The target is a carboxypeptidase-like regulatory domain-containing protein from Bacteroidota.

Target sequence: MSTFFSLYKFALYFAMLFNAGAATEASGLITDGKSKEPLSNVYVYTVKAEEETLSNDKGNFKLLSWQALPVTIVFEKNGYKSKRISLKQDEKNIRVLLEPN

Starting nanobody sequence: QVQLVESGGGLVQAGGSLRLACIASGRTVGLLRMAWFRQAPGKEREFVAAISLYRDRTYYGESVKGRFTISRDNAKNTVYLQMNRLKPEDTAVYFCAAAGPTAGRLSDEEWFDFWGQGTQVTVSS

Modelled complex:
């Protein structure tokens, strides 16, 4: 019973991933535009939806969006000018430079 | 690790107001993405409202937009849902949910790691 239910739930989860429409990925590295140092805790979000994340200690981020393309992504951190990009397809090596105020 | 306790549910007449509270312990709400979901009898759980980590950006389900307001009080480690102009269709068990800053949608329950036990809201005609 539990093995059968586990396989069933796995199949439903797998089917949901393929049938829910592919998420579009935006991932990459965020750095200070002057020092080139990685920036952690940069807030990364889509303008029109509830999709959001933070950059990690190494300045890396990964954001997923299920919205119709193109999607506007905003990068914000106190002490820096905000930045926007337009995501038109999966982009896995985005280099984001934030300029200090 | 995070425990969530909802309160403020009850019986109210249509057109009335209620304020739900979700008190968190184990981690500050200022470090959590917080949301309210609800489930009416015989229906799937649906998204109600969410508040983001940054600048307290807020998001609402279409059926509650303009009537409900989510807010956060970091000093009390509490998230609130102010529900105005209540309708019988708002009758449901309301759940508080929380997640860290991982990728995902705030409107999709699968991205939330911590859940409260729920509080019943009943809106009579």
């Amino acid at each position: 019973m539990s093995t059968f239910f586990s396989l069933y739930k796995f199949a439903l989860y797998f089917a949901m991933l393929f049938n829910a429409g592919a998420a579009t990925e935006a991932s990459g590295l965020i750095t200070d535009g002057k020092s080139k140092e990685p920036l952690s805790n940069v807030y990364v979000y889509t303008v029109k939806a509830e999709e959001e994340t933070l950059s990690n200690d190494k300045g890396n981020f990964k954001l997923l969006s299920w919205q119709a393309l193109p999607v506007t992504i905003v990068f914000e951190k106190n002490g820096y000018k905000s930045k926007r990009i337009s995501l038109k397809q999966d982009e896995k090596n985005i280099r984001v430079l934030l300029e200090p105020n | 690790q995070v425990q969530l306790v909802e309160s403020g549910g009850g019986l109210v007449q249509a057109g009335g107001s209620l304020r739900l509270a979700c008190i968190a312990s184990g981690r500050t709400v200022g470090l959590l993405r917080m949301a309210w979901f609800r489930q009416a009898p015989g229906k799937e759980r649906e998204f109600v409202a969410a508040i983001s980590l940054y600048r307290d950006r807020t998001y609402y389900g279409e059926s509650v937009k303009g009537r409900f307001t989510i807010s956060r009080d970091n000093a009390k480690n509490t998230v609130y849902l102010q529900m105005n102009r209540l309708k019988p269709e708002d009758t449901a068990v309301y759940f508080c949910a929380a997640a860290g800053p991982t990728a995902g949608r705030l409107s999709d329950e699968e991205w939330f790691d911590f859940w409260g036990q729920g509080t019943q809201v009943t809106v009579s005609s």

All structures and outcomes here are computed predictions, and none comes from a measurement.

## Design 1: R55I

Binding-wise, the R55I variant was predicted to be improved. In the binder's CDR2, R55 had formed a salt bridge with target E76, whereas isoleucine lay against target Y43. The pose shifted, costing binder L53, Y54 and R57 some contacts but bringing CDR1's L32 against target E52, T53 and L54. This new seating was probably worth more than the salt bridge, and the design became the parent.

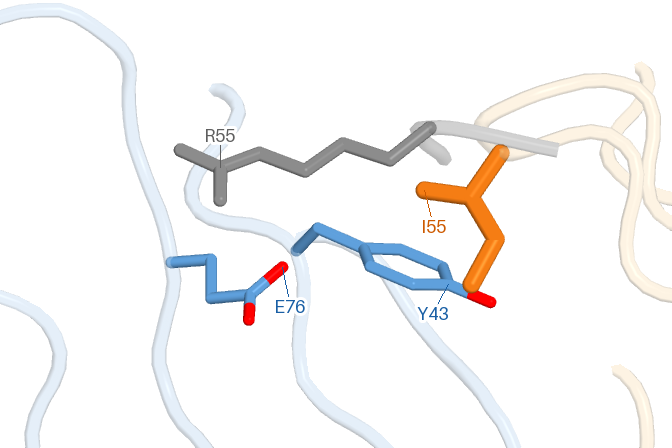
R55I near target Y43 and E76, with the old side chain in gray, the new one in orange and target residues in blue. Throughout, dashed lines are the polar contacts of just the one model drawn; some don't hold up in repeat predictions, and the text doesn't count them.

## Design 2: R33K/A103L/E109I

The predicted effect of R33K/A103L/E109I was weaker binding. In the parent, CDR1's R33 made a salt bridge to target E52 and a hydrogen bond to the target E50 backbone. In CDR3, A103 paired backbone to backbone with target E52, while E109 had no lasting contact. The variant could not be placed reliably, and no single mutation could be blamed. None was kept.

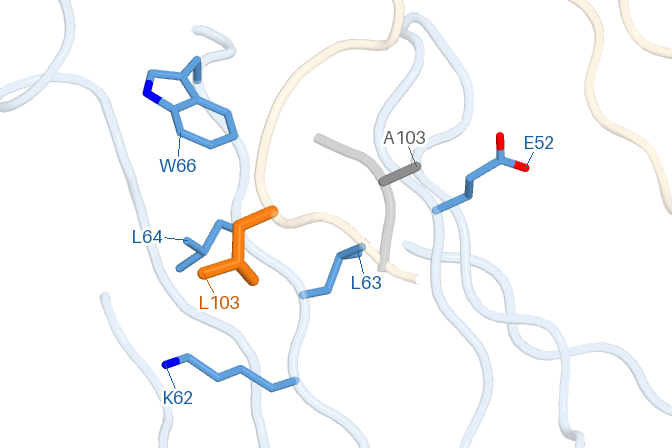
A103L, with the variant overlaid on the parent's pose, beside target E52, K62, L63, L64 and W66.

## Design 3: R57L

In terms of predicted binding, R57L made the binder inferior to the parent. This CDR2 arginine had hydrogen-bonded to the backbone of target T46, V47 and A49, which a leucine side chain cannot do. Losing those bonds may have been costly in this background, though there was no trustworthy pose to check. The parent kept R57.

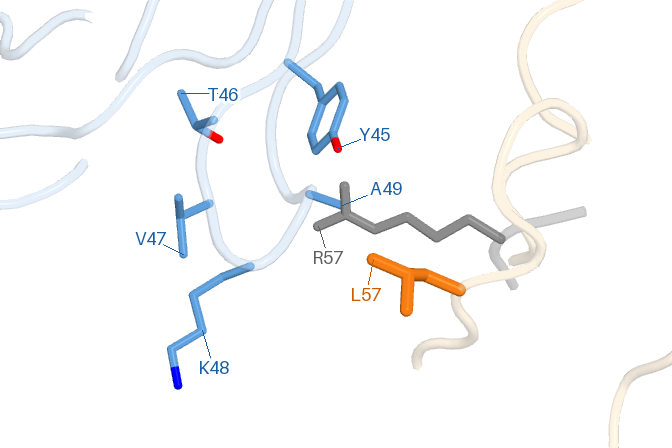
R57L beside the target stretch from Y45 to A49.

## Design 4: Y54K

For modelled binding, Y54K was an improvement over the parent. The CDR2 tyrosine had rested against target Y43 and L54, and lysine kept only the Y43 contact. Binder Y59 gained a hydrogen bond to the target A49 backbone, while binder R33 lost its packing against target E52. A flexible, positive side chain may suit this glutamate-rich surface, although no new salt bridge appeared. The parent now carried Y54K/R55I.

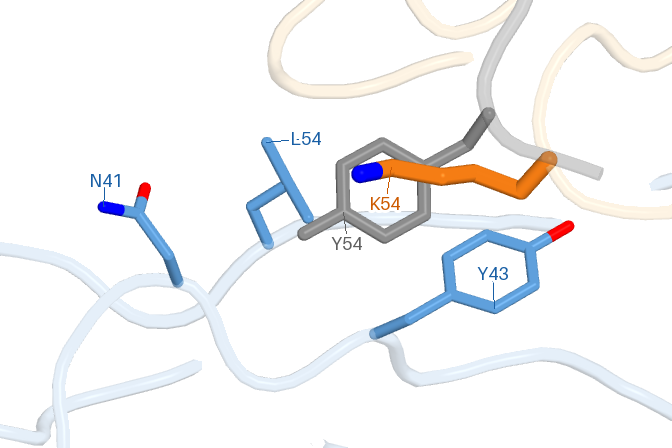
Y54K with target N41, Y43 and L54.

## Design 5: A103N

With A103N applied, binding was expected to weaken sharply. The CDR3 alanine's backbone bond to target E52 disappeared, and asparagine leaned on target L64 in a shifted pose. Binder P101 lost its hydrogen bonds to target T53 and L54, and binder R33 its bond to target E50. The larger side chain seemingly pulled CDR3 off the target strand, outweighing new contacts from binder R105 and S107 to target E50. Alanine stayed.

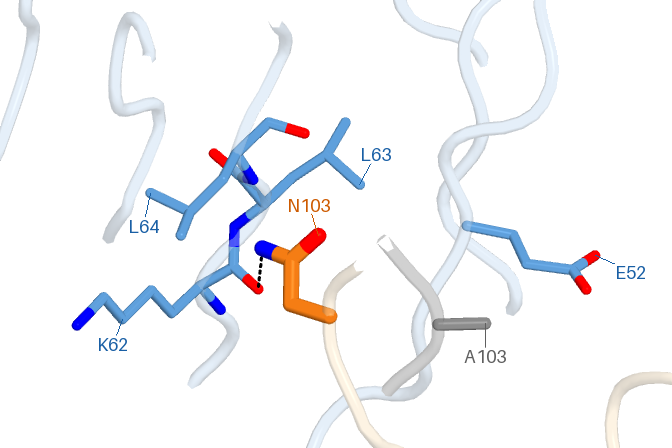
A103N among target E52, K62, L63 and L64.

## Design 6: G100D

The computed binding verdict on G100D was that it worsened the binder. Neither residue at this CDR3 position touched the target consistently. However, binder R33, R57 and P101 lost hydrogen bonds to target E50, V47 and T53, respectively, despite some added packing. Aspartate may have restricted the loop or brought unwelcome charge toward an acidic surface. It was dropped.

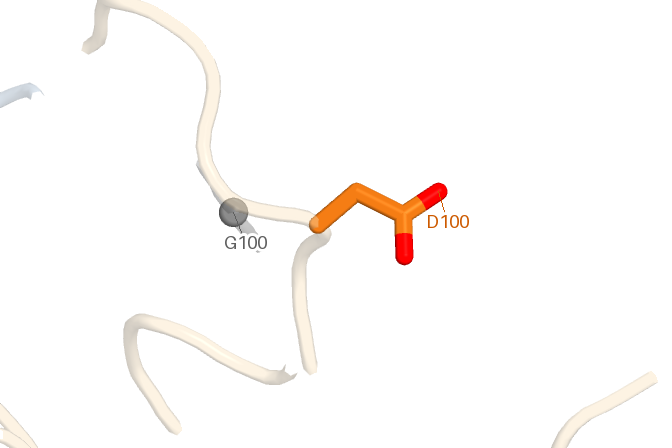
G100D, with no target residue near enough to be drawn.

## Design 7: K54L

Binding-wise, the K54L variant was predicted to be badly impaired. Leucine still met target Y43 from CDR2, but binder R33, P101 and T102 lost hydrogen bonds to target E50, L54 and T53, respectively. The local contact did not explain this, which suggested that lysine's charge or flexibility mattered beyond simply touching the ring. The parent retained lysine.

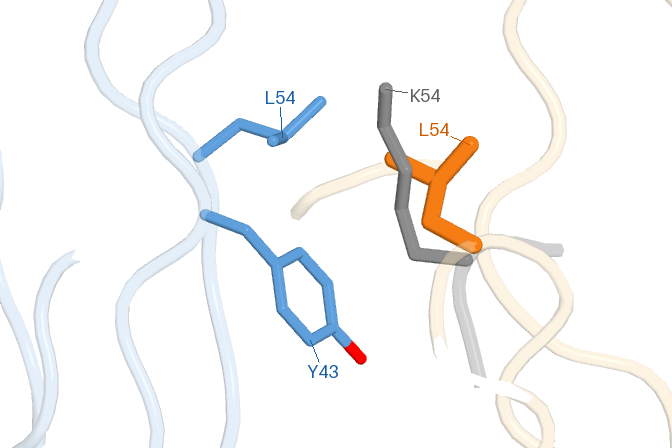
Binder mutation K54L beside the target's Y43 and L54.

## Design 8: R105V

The modelled effect of R105V was much weaker binding. R105 in CDR3 had lain against target W66, whereas valine only grazed target M16 and E50. Binder Y59 also lost its bond to target A49. Arginine's long chain and flat, charged tip suit a tryptophan ring, and valine was probably too short to substitute. The mutation was discarded.

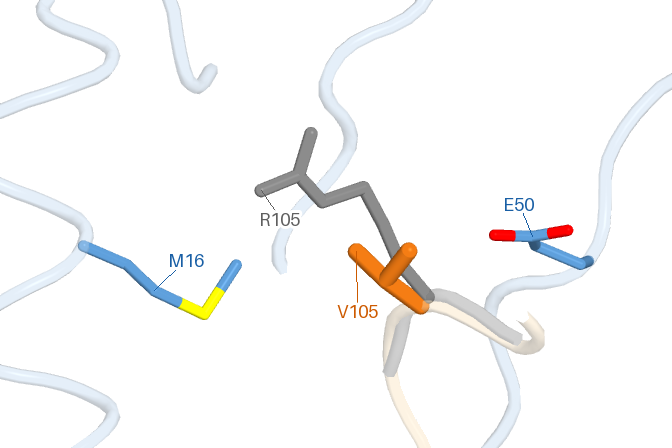
R105V, with the parent overlaid on the new pose, near target M16 and E50.

## Design 9: M34A/K54Y/I55R

In predicted binding to the target, M34A/K54Y/I55R left the binder far inferior to the parent. It restored the starting CDR2 and changed a CDR1 residue with no stable target contact before or after. Binder Y54 touched target Y43 and hydrogen-bonded to target E76, but R55 found no steady partner, where isoleucine had met target Y45.

The pose moved, and binder L32 lost target Y43, E52 and T53. That looked like a reversal of the earlier gains, though a contribution from M34A could not be excluded. The parent stood.

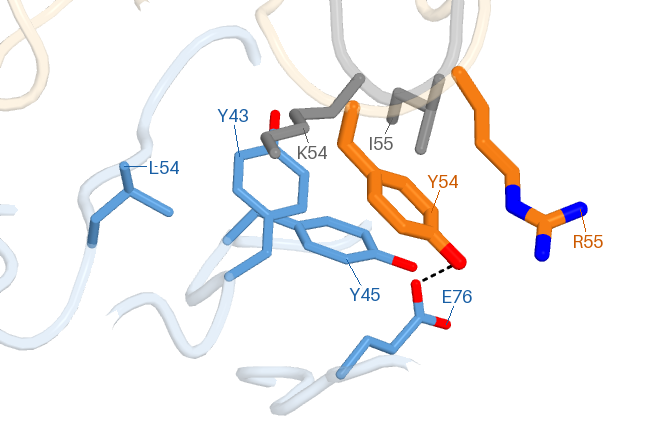
K54Y and I55R with target Y43, Y45, L54 and E76.

## Design 10: G104N

In terms of computed binding, G104N was a step backward. The CDR3 glycine had only brushed target E50, E51 and W66. Asparagine reached target L64, but the pose shifted, binder T102 let go of target T53, and binder A103 lost its backbone bond to target E52. Glycine, which was retained, probably helped by letting its neighbors sit against the strand.

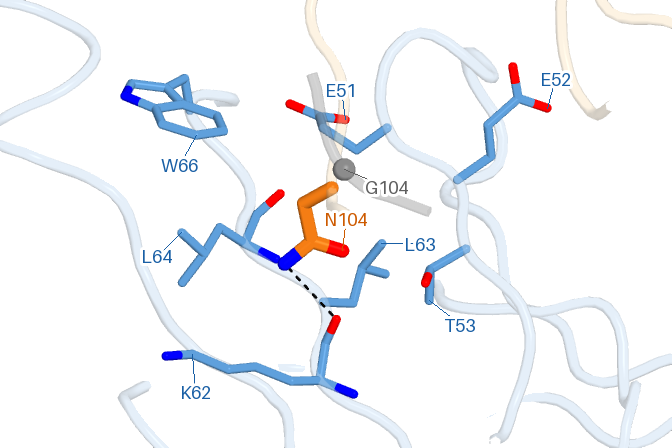
G104N amid target E51 to T53, K62 to L64, and W66.

## Design 11: I55M/A103S/G104Y

When I55M/A103S/G104Y was applied, the predicted hold on the target weakened greatly. The mutations replaced the CDR2 isoleucine lying against target Y45, the CDR3 alanine paired with target E52, and the adjacent glycine. No dependable pose emerged. Crowding in CDR3 would fit designs 5 and 10, but the effects could not be separated, and the set was rejected.

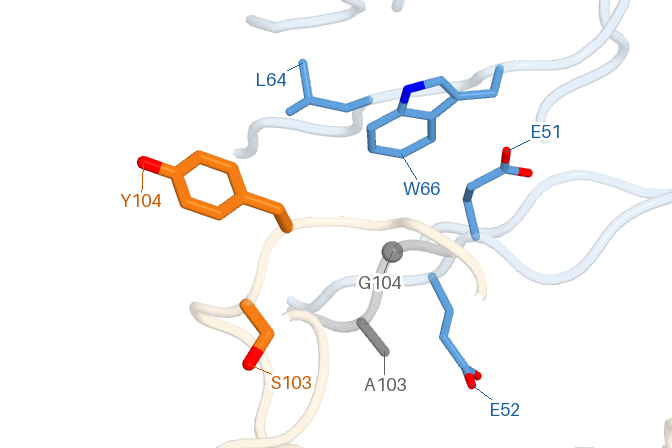
A103S and G104Y, with the variant superimposed on the parent's pose, near target E51, E52, L64 and W66.

## Design 12: G104T/L106F/W111F

The verdict on G104T/L106F/W111F, all in CDR3, was worse predicted binding. T104 made a backbone bond to target E52, and F106 preserved leucine's contacts with target E50. The smaller F111 kept target W66 but no longer reached target L64. In the shifted pose, binder P101 lost its backbone bond to target L54, and binder T102 lost target T53. The loop seemed to fit the strand less well, with no single mutation clearly responsible, and the parent was unchanged.

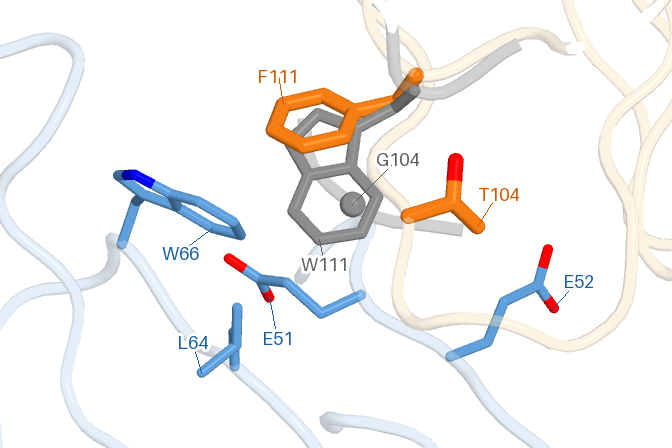
G104T and W111F with target E51, E52, L64 and W66.

## Design 13: K54R/R57L/S107T

Binding-wise, the K54R/R57L/S107T variant was modelled as improved. In CDR2, R54 kept both the positive charge and the contact with target Y43, while L57 traded arginine's hydrogen bond to the target V47 backbone for packing against target K48. CDR3 position 107 had no persistent contact either way. Binder I55 gained contact with target A49 and binder Y59 bonded to the target K48 backbone, although binder L106 lost its bond to target E50.

R57L had been unfavorable alone in design 3, so either its effect depended on its neighbors or the other mutations outweighed its cost. The credit belonged to the combination, which became the parent.

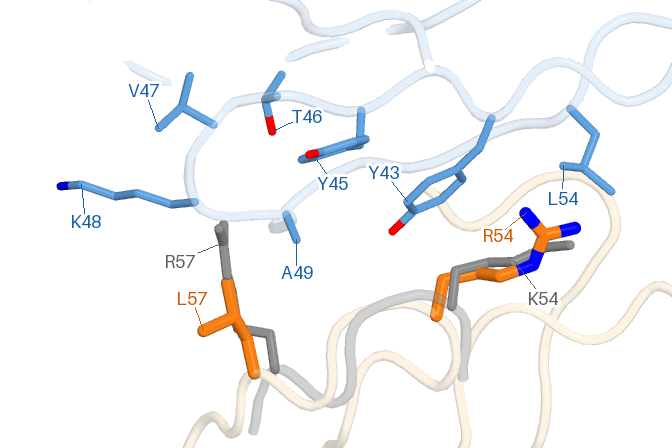
R57L and K54R with target Y43, Y45 to A49, and L54.

## Design 14: A103H

The expected effect of A103H was far weaker binding. Histidine lay against target K62 and L64, and its backbone paired with L64 instead of target E52. Binder P101 lost its bond to target T53, while binder L32 and L57 lost target Y43 and K48, respectively. As with asparagine, a larger residue apparently drew this part of CDR3 toward another strand at the expense of existing contacts. It was not kept.

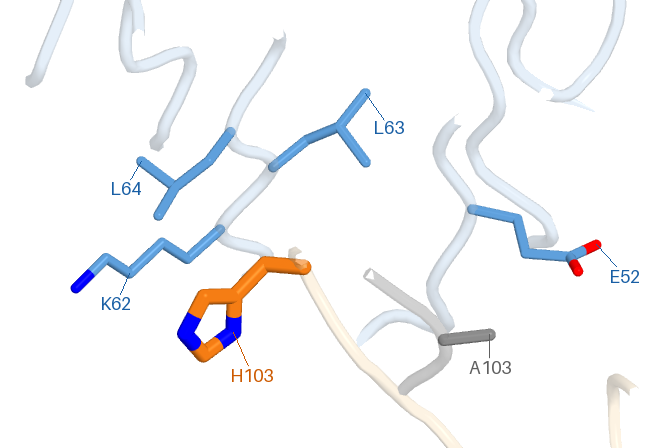
A103H, with the parent superimposed on the new pose, beside target E52, K62, L63 and L64.

## Design 15: L32F/R54I/I55R

For binding the target, L32F/R54I/I55R was predicted to make the binder far inferior to the parent. CDR1's L32 had nestled among target Y43, E52, T53 and L54. In CDR2, R54 had touched target Y43, and I55 target Y45 and A49. The variant had no reliable placement. Its CDR2 mutations echoed designs 7 and 9, so phenylalanine could not be judged separately, and all were dropped.

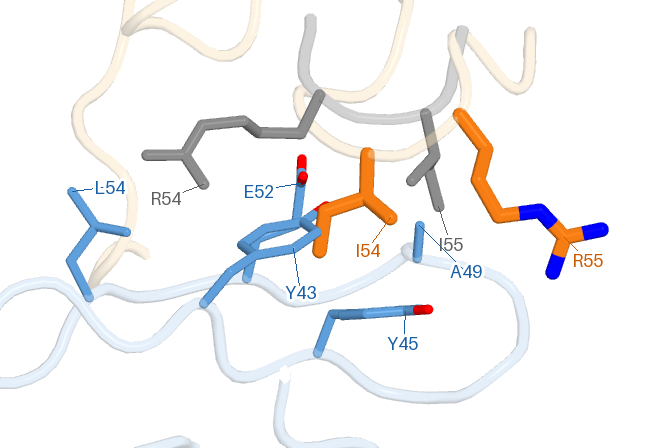
R54I and I55R, with the variant overlaid on the parent's pose, near target Y43, Y45, A49, E52 and L54.

## Design 16: S52F

In modelled binding, S52F was a large step backward. This CDR2 serine had hydrogen-bonded to target Y43 and E52. Phenylalanine removed the hydroxyl and probably crowded the site, although no convincing pose was available to show it. Serine stayed.

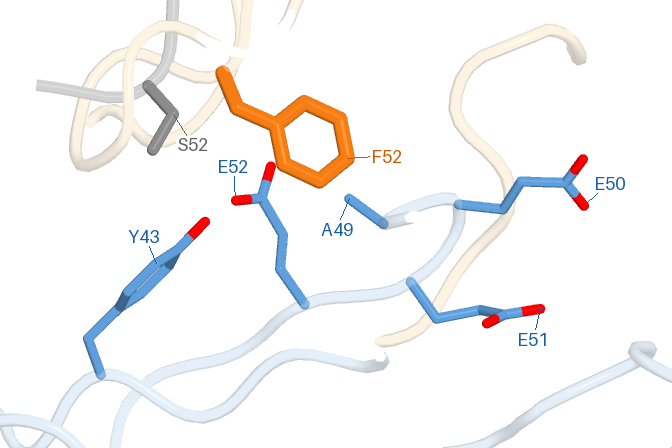
S52F beside target Y43 and A49 to E52.

## Design 17: G104R

With G104R in place, binding was expected to weaken severely. The CDR3 glycine had skimmed target E50, E51 and W66, and arginine made only glancing contact with target E50, E51 and E52, forming no salt bridge. The pose shifted, binder R33 and P101 lost hydrogen bonds to target E50 and L54, respectively, and binder I55 lost target A49. Even a complementary charge apparently could not replace glycine's small size and backbone freedom, and the mutation was discarded.

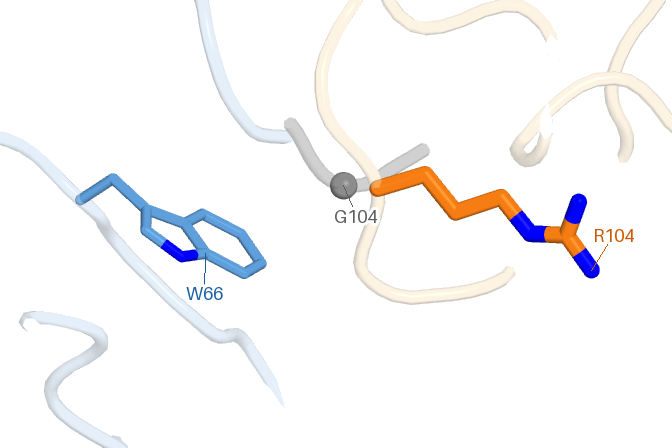
G104R near target W66.

## The final design and what the target favors

The best design was design 13, which carried Y54R/R55I/R57L/S107T relative to the start. It was predicted to bind far better than the starting nanobody, with moderate confidence in the modelled interface.

Final sequence: QVQLVESGGGLVQAGGSLRLACIASGRTVGLLRMAWFRQAPGKEREFVAAISLRIDLTYYGESVKGRFTISRDNAKNTVYLQMNRLKPEDTAVYFCAAAGPTAGRLTDEEWFDFWGQGTQVTVSS

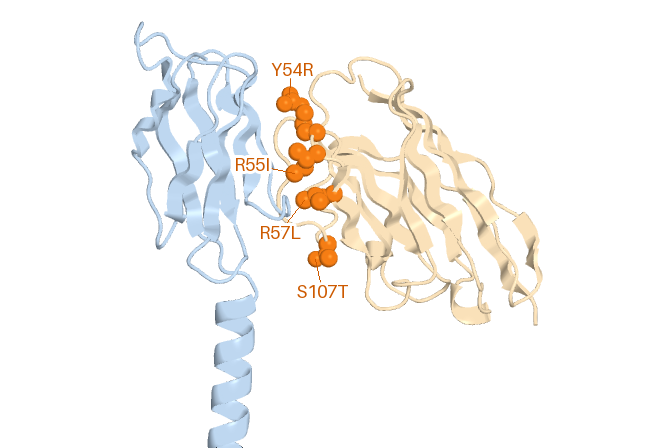
The final complex, with the target in pale blue, the binder in pale orange and side chains that differ from the start as orange spheres.

The predictions favored a binder whose CDR3 lay along the target's E52 to L54 strand, hydrogen-bonding through P101, T102 and A103. CDR1 supported it with the aliphatic L32 and with R33, which paired with target E52. Further along CDR3, L106 rested on target E50, the long R105 on target W66, and the aromatic W111 on target L64 and W66.

In CDR2, they favored a small hydrogen-bonding serine at 52, lysine or arginine at 54 against target Y43, and hydrophobic isoleucine at 55 against target Y45 and A49. Binder Y59 bonded to the backbone of target K48 and A49, while leucine at binder position 57 was favored only as part of a combination.

The clearest thing to avoid was enlarging binder A103 or G104, since every design that did so had weaker predicted binding. The predictions also went against a bulky ring at binder position 52, a hydrophobic residue at 54, arginine at 55, aspartate at 100 and valine at 105. New contacts elsewhere did not appear to compensate for loosening CDR3 from the target strand.